# Changing a minibinder against a SET domain-containing protein

The target is a SET domain-containing protein from *Peribacillus simplex*.

Target sequence: MIHPDTEIRFVNEKIGVGIFATKMIPKGTIIWALDDLDIILEEDEIESLDIVRREIVYKYAYLNDDDRYVLCWDHARYMNHSFSPNVVSTVYEIEFASRDILPGEQITCDYASLGIDEPFECEPEEGTSSTVVMPDDYLHRYKEWDQLAREIQTIESSRPAAASSDSTGVRRQGKRDCRGTCRAGFLYYAL

Starting minibinder sequence: MSDADDRFDARDDYNEWLIAHLDRRLGEILDDDDPDEEEEPMADFFRDIVDDYSERQDERRRRRR

Modelled complex:
Amino acid sequence: MIHPDTEIRFVNEKIGVGIFATKMIPKGTIIWALDDLDIILEEDEIESLDIVRREIVYKYAYLNDDDRYVLCWDHARYMNHSFSPNVVSTVYEIEFASRDILPGEQITCDYASLGIDEPFECEPEEGTSSTVVMPDDYLHRYKEWDQLAREIQTIESSRPAAASSDSTGVRRQGKRDCRGTCRAGFLYYAL
Amino acid sequence: MSDADDRFDARDDYNEWLIAHLDRRLGEILDDDDPDEEEEPMADFFRDIVDDYSERQDERRRRRR
């Protein structure tokens, strides 16, 4: 389920709709988490659908690390790609704000981190010459995503609560040893 | 103005759902009959998030009382 301080807005005719923050969302906030209303489909289930619904599923679903397609039930399905995103995705099927997101900002993720199986052509973006997301981009991008996820875990583990009962600053290492796996999906940005 | 109006904040309802959902995910990890090195860090990750969000929600409830 997506964070409630978000809404759909029109971006442009090429992109269509996107997700925008309605209030400030601090770095480390959970933007989206997989829930039991989301639809998880095997490829053979998708291929057995009528052409209309099959095309909708392939358009909006992402491929998870179990090689199953996940179709978000809410407007999270309209999250657009950016090469400089404000969301980091994890193998735990939880997405975090990777920086503070201001009201009116578009909420974006890097599609290279979502397990794509075909090249994805993007609109031109300032600050990069890249215009295509490649299925194997994770092979040289995963360290960057792991660093972001580690920064978020450090924030959560070391954040002083106003009424914290435990101020010892216990630091826990998340599942960050995702390196060296050639599996499609999200292992390389695990905590 | 009534403190009751703050109780219907959609963000509070979302946070309560999220805490319960993450706690269910943690319970699934801990019920695995074949725990390994990768499951202990994953359980710690979910536990830390559940604890943090629970404390934030309790603080919000105290401010409204």
């Amino acid at each position: 389920m997506i964070h409630p301080d978000t809404e759909i807005r029109f971006v442009n005719e090429k992109i269509g709709v996107g997700i925008f923050a309605t209030k400030m969302i601090p770095k480390g906030t959970i933007i989206w988490a997989l829930d039991d209303l989301d639809i998880i489909l095997e490829e053979d289930e998708i291929e057995s659908l009528d052409i209309v619904r099959r095309e909708i599923v392939y358009k909006y679903a992402y491929l998870n690390d179990d090689d199953r397609y996940v179709l978000c039930w809410d407007h999270a399905r309209y999250m657009n790609h950016s090469f400089s995103p404000n969301v980091v995705s994890t193998v735990y099927e939880i997405e975090f704000a990777s920086r503070d997101i201001l009201p009116g900002e578009q909420i974006t993720c890097d599609y290279a981190s979502l397990g794509i199986d075909e090249p994805f052509e993007c609109e031109p973006e300032e600050g990069t010459s890249s215009t295509v997301v490649m299925p194997d981009d994770y092979l040289h991008r995963y360290k960057e995503w792991d660093q972001l996820a580690r920064e978020i875990q450090t924030i959560e583990s070391s954040r002083p609560a106003a009424a914290s009962s435990d101020s010892t600053g216990v630091r826990r290492q998340g599942k960050r040893d995702c390196r060296g796996t050639c599996r499609a999906g999200f292992l390389y940005y695990a905590l | 103005m009534s403190d009751a109006d703050d109780r219907f904040d959609a963000r509070d309802d979302y946070n309560e759902w999220l805490i319960a959902h993450l706690d269910r995910r943690l319970g699934e990890i801990l019920d695995d009959d074949d725990p390994d090195e990768e499951e202990e860090p994953m359980a710690d990750f979910f536990r830390d998030i559940v604890d943090d969000y629970s404390e934030r929600q309790d603080e919000r409830r105290r401010r409204r009382r």

All structures here are computed, and the effect of each change is inferred from a predicted interface rather than measured.

## Round 1: Y14W and M42D

What are Y14W and M42D likely to do to the starting design's binding?

Likely nothing, so the start remains the working design. The binder's Y14, in helix 2, rests against target residues M1 through P4 and hydrogen bonds to the backbone of I30. Tryptophan trades that bond for packing against I30. In helix 3, D42 touches the target's Y92 as methionine does and adds a hydrogen bond to it. Gains and losses may cancel.

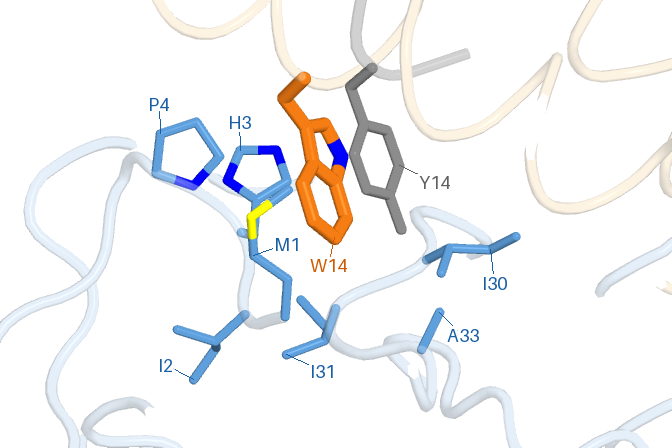
Y14W beside target M1 through P4 and I30, with the old side chain gray, the new one orange and target residues blue. Dashes in these pictures mark polar contacts in a single prediction; the text goes by what most predictions agree on, which may be fewer bonds.

## Round 2: D48S

How does D48S affect affinity for the target?

It has no discernible predicted effect and is not kept. Neither aspartate nor serine at this helix 3 position touches the target consistently, which may explain the tolerance. The binder shifts and its D52 meets the target's E156, without apparent benefit.

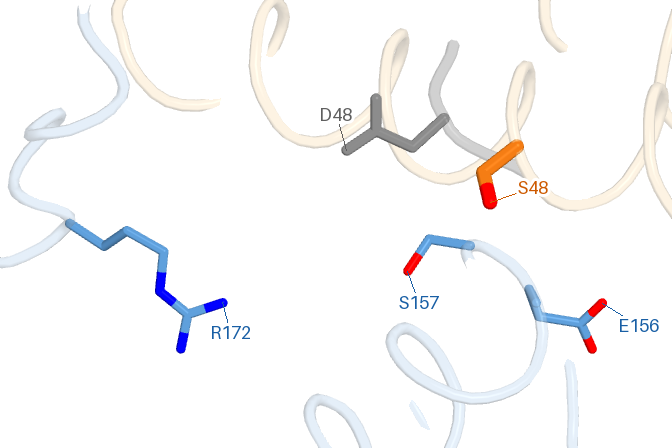
D48S near target E156, S157 and R172.

## Round 3: D48V, E55F and R56K

Do D48V, E55F and R56K reduce the binder's hold on the target?

No, the predicted hold is about the same, and the working design stands. All three helix 3 positions start without steady contacts. V48 now lies against the target's Q153 and E156, and K56 forms a salt bridge with E156, while F55 finds no partner. Added contacts do not always make a better design.

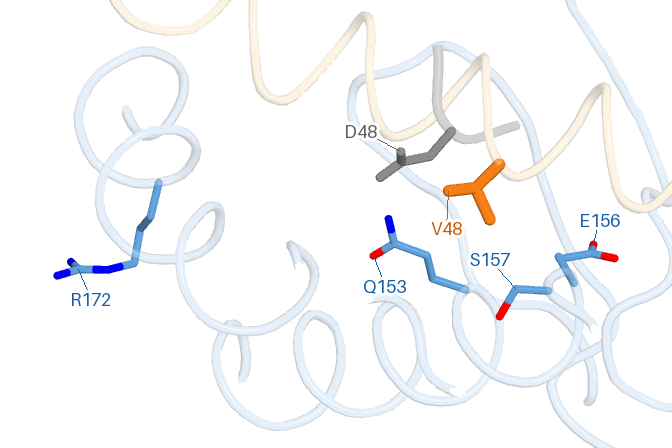
D48V near target Q153 and E156.

## Round 4: Y14Q

What binding is expected from Y14Q relative to the working design?

It is likely impaired, and tyrosine stays. The variant cannot be placed reliably on the target. Glutamine can form hydrogen bonds but has no broad ring to lay against the target's M1 through P4. Since this change comes alone, it suggests that the ring matters.

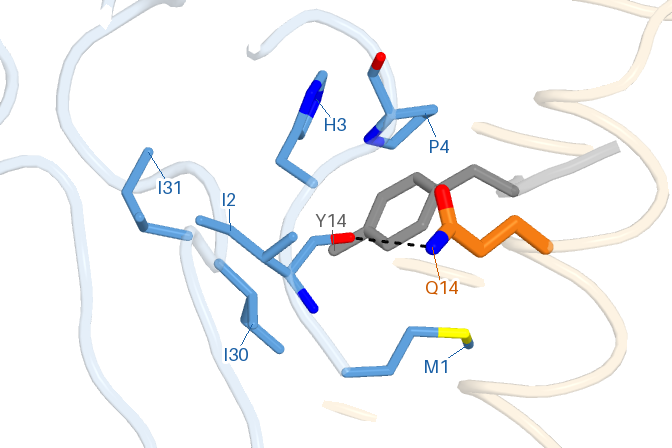
Y14Q beside target M1 through P4 and I30.

## Round 5: Y14K, F45M and F46E

What are Y14K, F45M and F46E likely to do to binding?

They likely diminish it and are dropped. No dependable bound arrangement emerges. Besides Y14, the binder loses two helix 3 rings: F45, which touches the target's Y92, F96 and Q153, and F46, which touches Y92 and I94. Glutamate seems ill suited to that largely nonpolar patch, but no one change can be blamed.

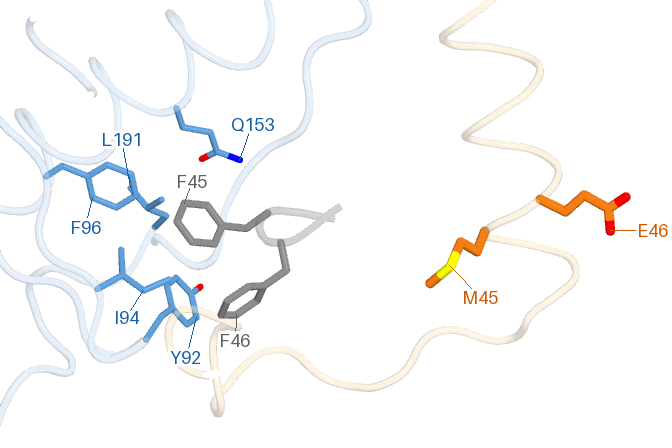
F45M and F46E near target Y92, I94 and F96, with the variant laid onto the earlier design's pose.

## Round 6: W17H and R25L

How does affinity respond to W17H and R25L?

Predicted affinity decreases, so neither is kept. In helix 2, W17 lies against the target's M1 and D35, while R25 only grazes Y92. The variant's position on the target is uncertain. Histidine's small, polar ring may cover M1 poorly, though R25L could also contribute.

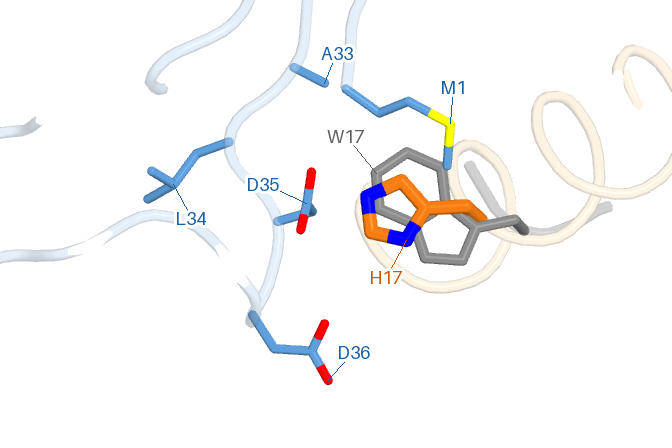
W17H near target M1 and D35.

## Round 7: L22R, E38N and F46A

Do L22R, E38N and F46A loosen the binder's hold?

Yes, the predicted hold is greatly reduced, and all three are discarded. The binder's L22, in helix 2, and F46 both touch the target's I94, whereas E38, in helix 3, has no lasting contact. The variant settles into no convincing placement. Adding a charge and removing a ring plausibly spoils the nonpolar packing around I94.

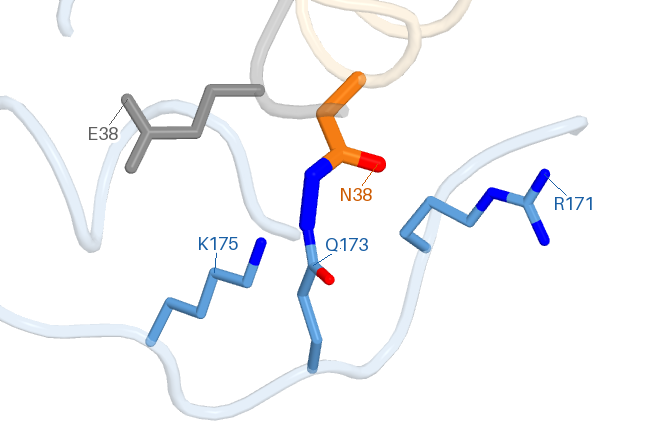
E38N near target R171, Q173 and K175.

## Round 8: E40P and P41F

How are E40P and P41F expected to compare with the working design?

Binding is likely improved, and this variant becomes the working design. Neither position touches the target steadily before or after, so direct contacts do not explain the gain. Moving the proline one place earlier may reshape the start of helix 3. The binder repositions, bringing its A10 against the target's P4 and letting Y14 hydrogen bond to the backbone of M1.

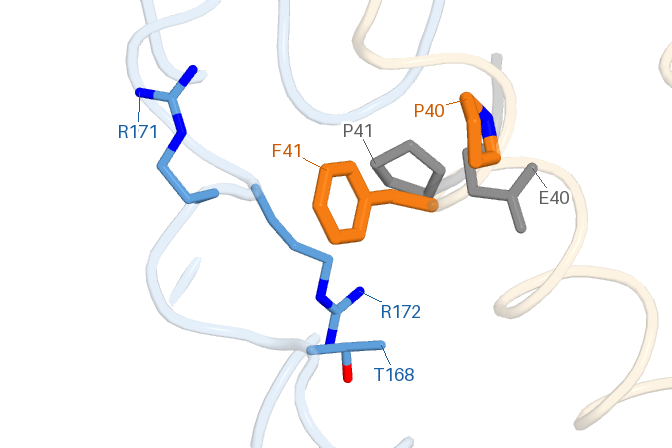
P41F and E40P near target T168, R171 and R172, with the old binder laid onto the new pose.

## Round 9: D34E

What is D34E likely to do to binding?

Probably nothing, and aspartate stays. This binder loop position keeps its charge and has no stable target contact in either form. Small contacts reshuffle: the binder's R11 meets the target's P4 and its L22 meets I30, while A10 leaves P4 and Y14 loses its contact with I2 and its bond to M1.

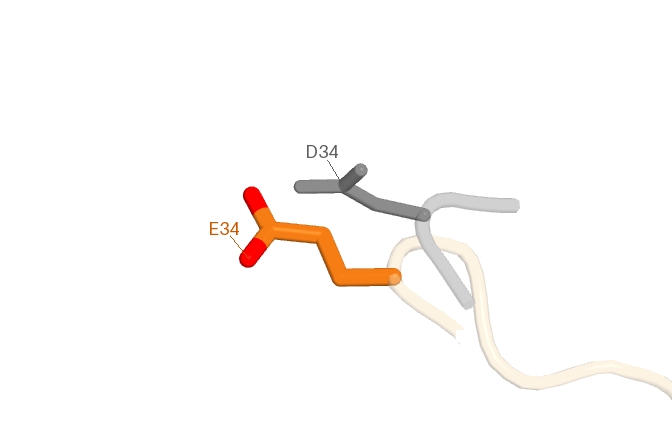
D34E, with no target residue close enough to be drawn.

## Round 10: W17F

What effect does W17F have on affinity?

Predicted affinity increases, and F17 joins the working design. Phenylalanine touches the same target residues as tryptophan, M1 and D35, so the contacts alone do not account for this. A compact, nonpolar ring may seat better as the binder shifts. That would also fit round 6, where the variant with polar histidine fares worse.

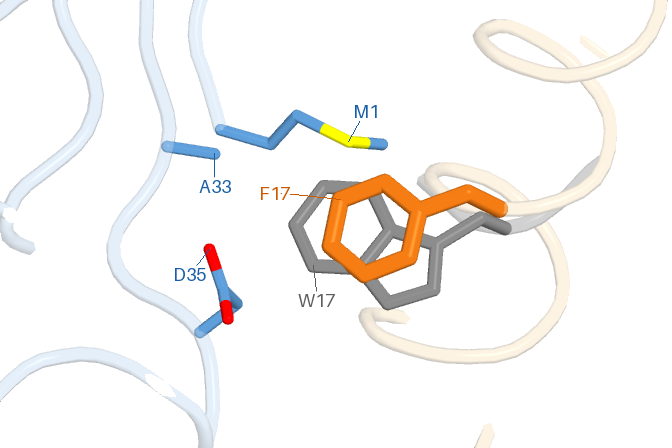
W17F beside target M1, A33 and D35.

## Round 11: Y14F and F45D

Do Y14F and F45D weaken the hold on the target?

Yes, the predicted hold is much weaker, and both are rejected. The binder's Y14 by now hydrogen bonds to the backbone of target M1, I30 and I31. Phenylalanine preserves the ring packing but loses those bonds. F45 lies against the target's Y92, F96 and I155, whereas D45 reaches only Y92, though it gains a hydrogen bond there. Both losses probably count.

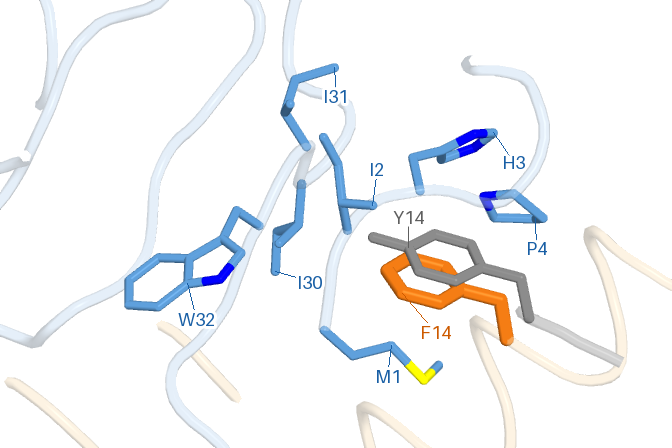
Y14F beside target M1 through P4, I30 and I31.

## Round 12: Y14F and P35E

What binding is expected with Y14F and P35E, compared with the working design?

It is likely impaired, so the pair is set aside. F14 again keeps its packing and loses the backbone bonds. Binder loop position 35 has no steady partner either way, making the missing hydroxyl the more obvious suspect. The shift also brings the binder's R11 near the target's K23, where like charges may repel.

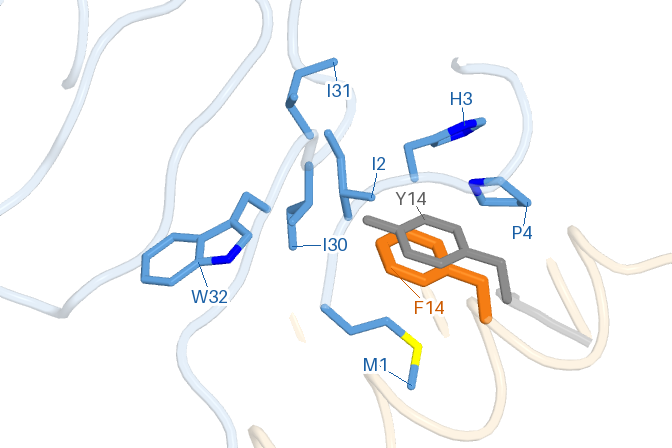
Y14F near target M1 through P4, I30 and I31.

## Round 13: Y14F and R56M

What are Y14F and R56M likely to do to binding?

They likely diminish it, and the working design stands. The binder gives up Y14's hydrogen bonds, R56's faint contact with the target's G28 and T29, and H21's packing against D35. The recurring decline points to the hydroxyl, although Y14F is never tried alone. In round 1, tryptophan's larger surface or M42D may offset a similar loss.

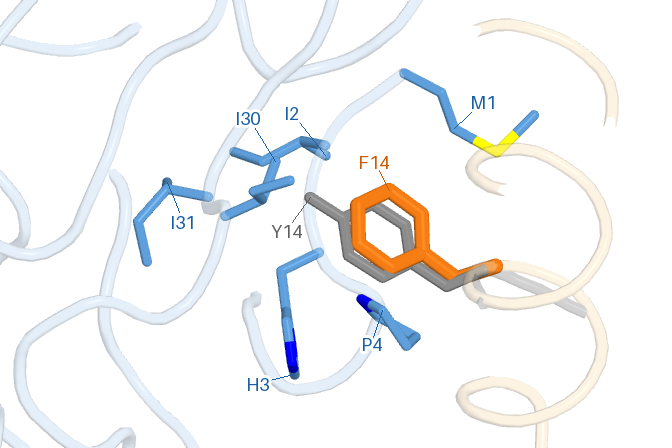
Y14F near target M1 through P4, I30 and I31, with the old binder laid onto the new pose.

## Round 14: Y14F, I19P and D34E

How do Y14F, I19P and D34E affect affinity?

Predicted affinity falls sharply, and none is kept. No trustworthy complex is predicted. The binder's I19 has no regular target contact, but proline there could disrupt helix 2, which carries positions 14, 17 and 18. That may compound the loss of the hydroxyl. D34E, neutral alone in round 9, is a less likely cause.

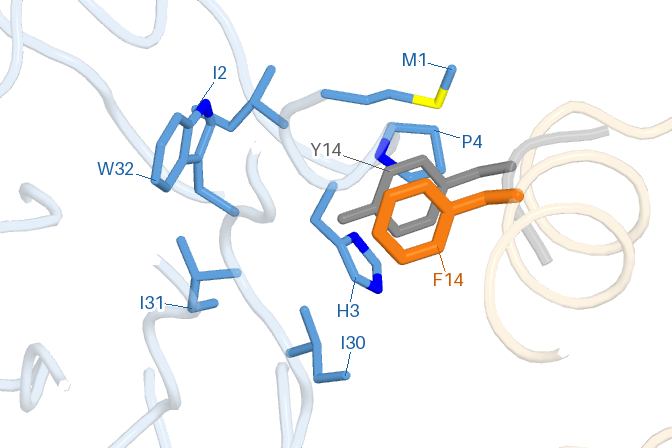
Y14F beside target M1 through P4 and I30 through W32.

## Round 15: R11M, E38D and I49L

Do R11M, E38D and I49L reduce how well the binder holds on?

No, the predicted hold becomes firmer, and all three enter the working design. In helix 2, M11 gives up arginine's salt bridge with the target's D5 but packs against P4 as well as H3. D38 forms a salt bridge with the target's R171, where glutamate has no steady contact. In helix 3, I49 only brushes the target's I30, I94 and F96, while L49 settles against F96 and E156.

The binder also shifts: its F17 reaches the target's A33, R25 rests on Y92, and L22 moves from I94 to I30. Closer packing and the new charge pair may both help, but their shares cannot be separated.

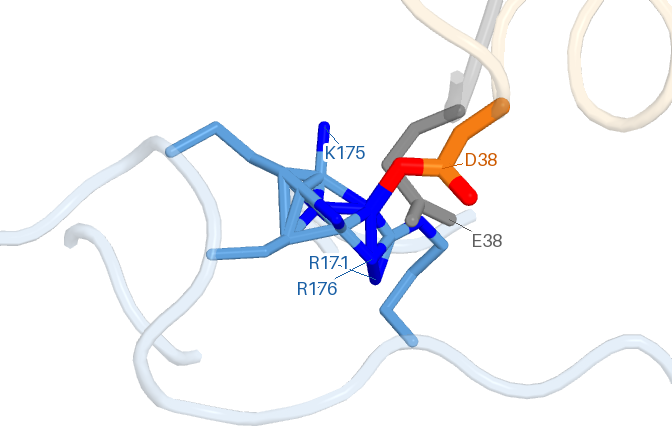
E38D near target R171, K175 and R176, with the old binder laid onto the new pose.

## Round 16: L18E, D38K and L49V

How are L18E, D38K and L49V expected to bind relative to the working design?

Binding is likely severely impaired, and the changes are dropped. The variant has no reliable placement. L18E puts a charge where helix 2 meets the target's nonpolar I30, D38K replaces attraction to R171 with probable repulsion, and L49V shortens the side chain reaching F96. Any of these could contribute.

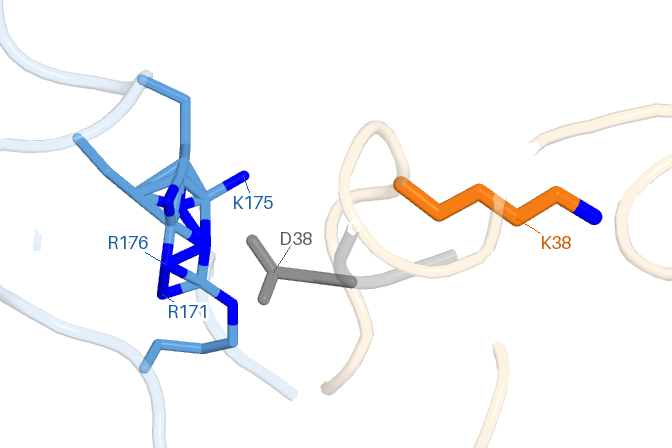
D38K near target R171, K175 and R176, with the variant laid onto the earlier design's pose.

## The final design

The best design comes from round 15 and carries R11M, W17F, E38D, E40P, P41F and I49L. It is predicted to bind far better than the start, with a confidently modelled interface.

Final sequence: MSDADDRFDAMDDYNEFLIAHLDRRLGEILDDDDPDEDEPFMADFFRDLVDDYSERQDERRRRRR

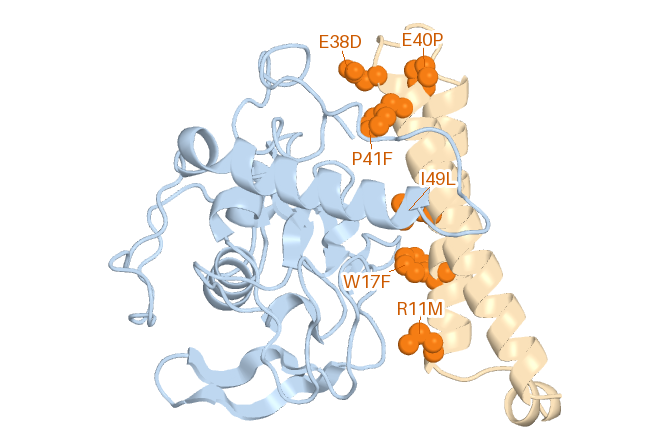
The whole final complex, with the target pale blue, the binder pale orange and side chains that differ from the start as orange spheres.

## What this target wants

On binder helix 2, the predictions favor tyrosine at 14, with its ring against the target's M1 through P4 and hydrogen bonds to the backbone of I30 and I31. They prefer phenylalanine to tryptophan at 17, beside M1, A33 and D35. The best design also has methionine at 11 against the target's H3 and P4, and leucines at 18 and 22 against I30.

On helix 3, they favor large nonpolar side chains: F45, F46 and L49 together cover the target's Y92, I94 and F96. P40 and F41 help as a pair, and in the final model F41 reaches the target's Q153, G169 and L191. Acidic residues suit the target's arginines, with the binder's D38 pairing with R171, and D52 and E55 with R159. Apart from positions 14 and 17, these preferences rest on combined changes or modelled contacts.

The predictions argue against losing the ring at 14. Less directly, they disfavor removing its hydroxyl, placing charges at 18, 22, 45 or 46, putting lysine at 38, and introducing proline within helix 2.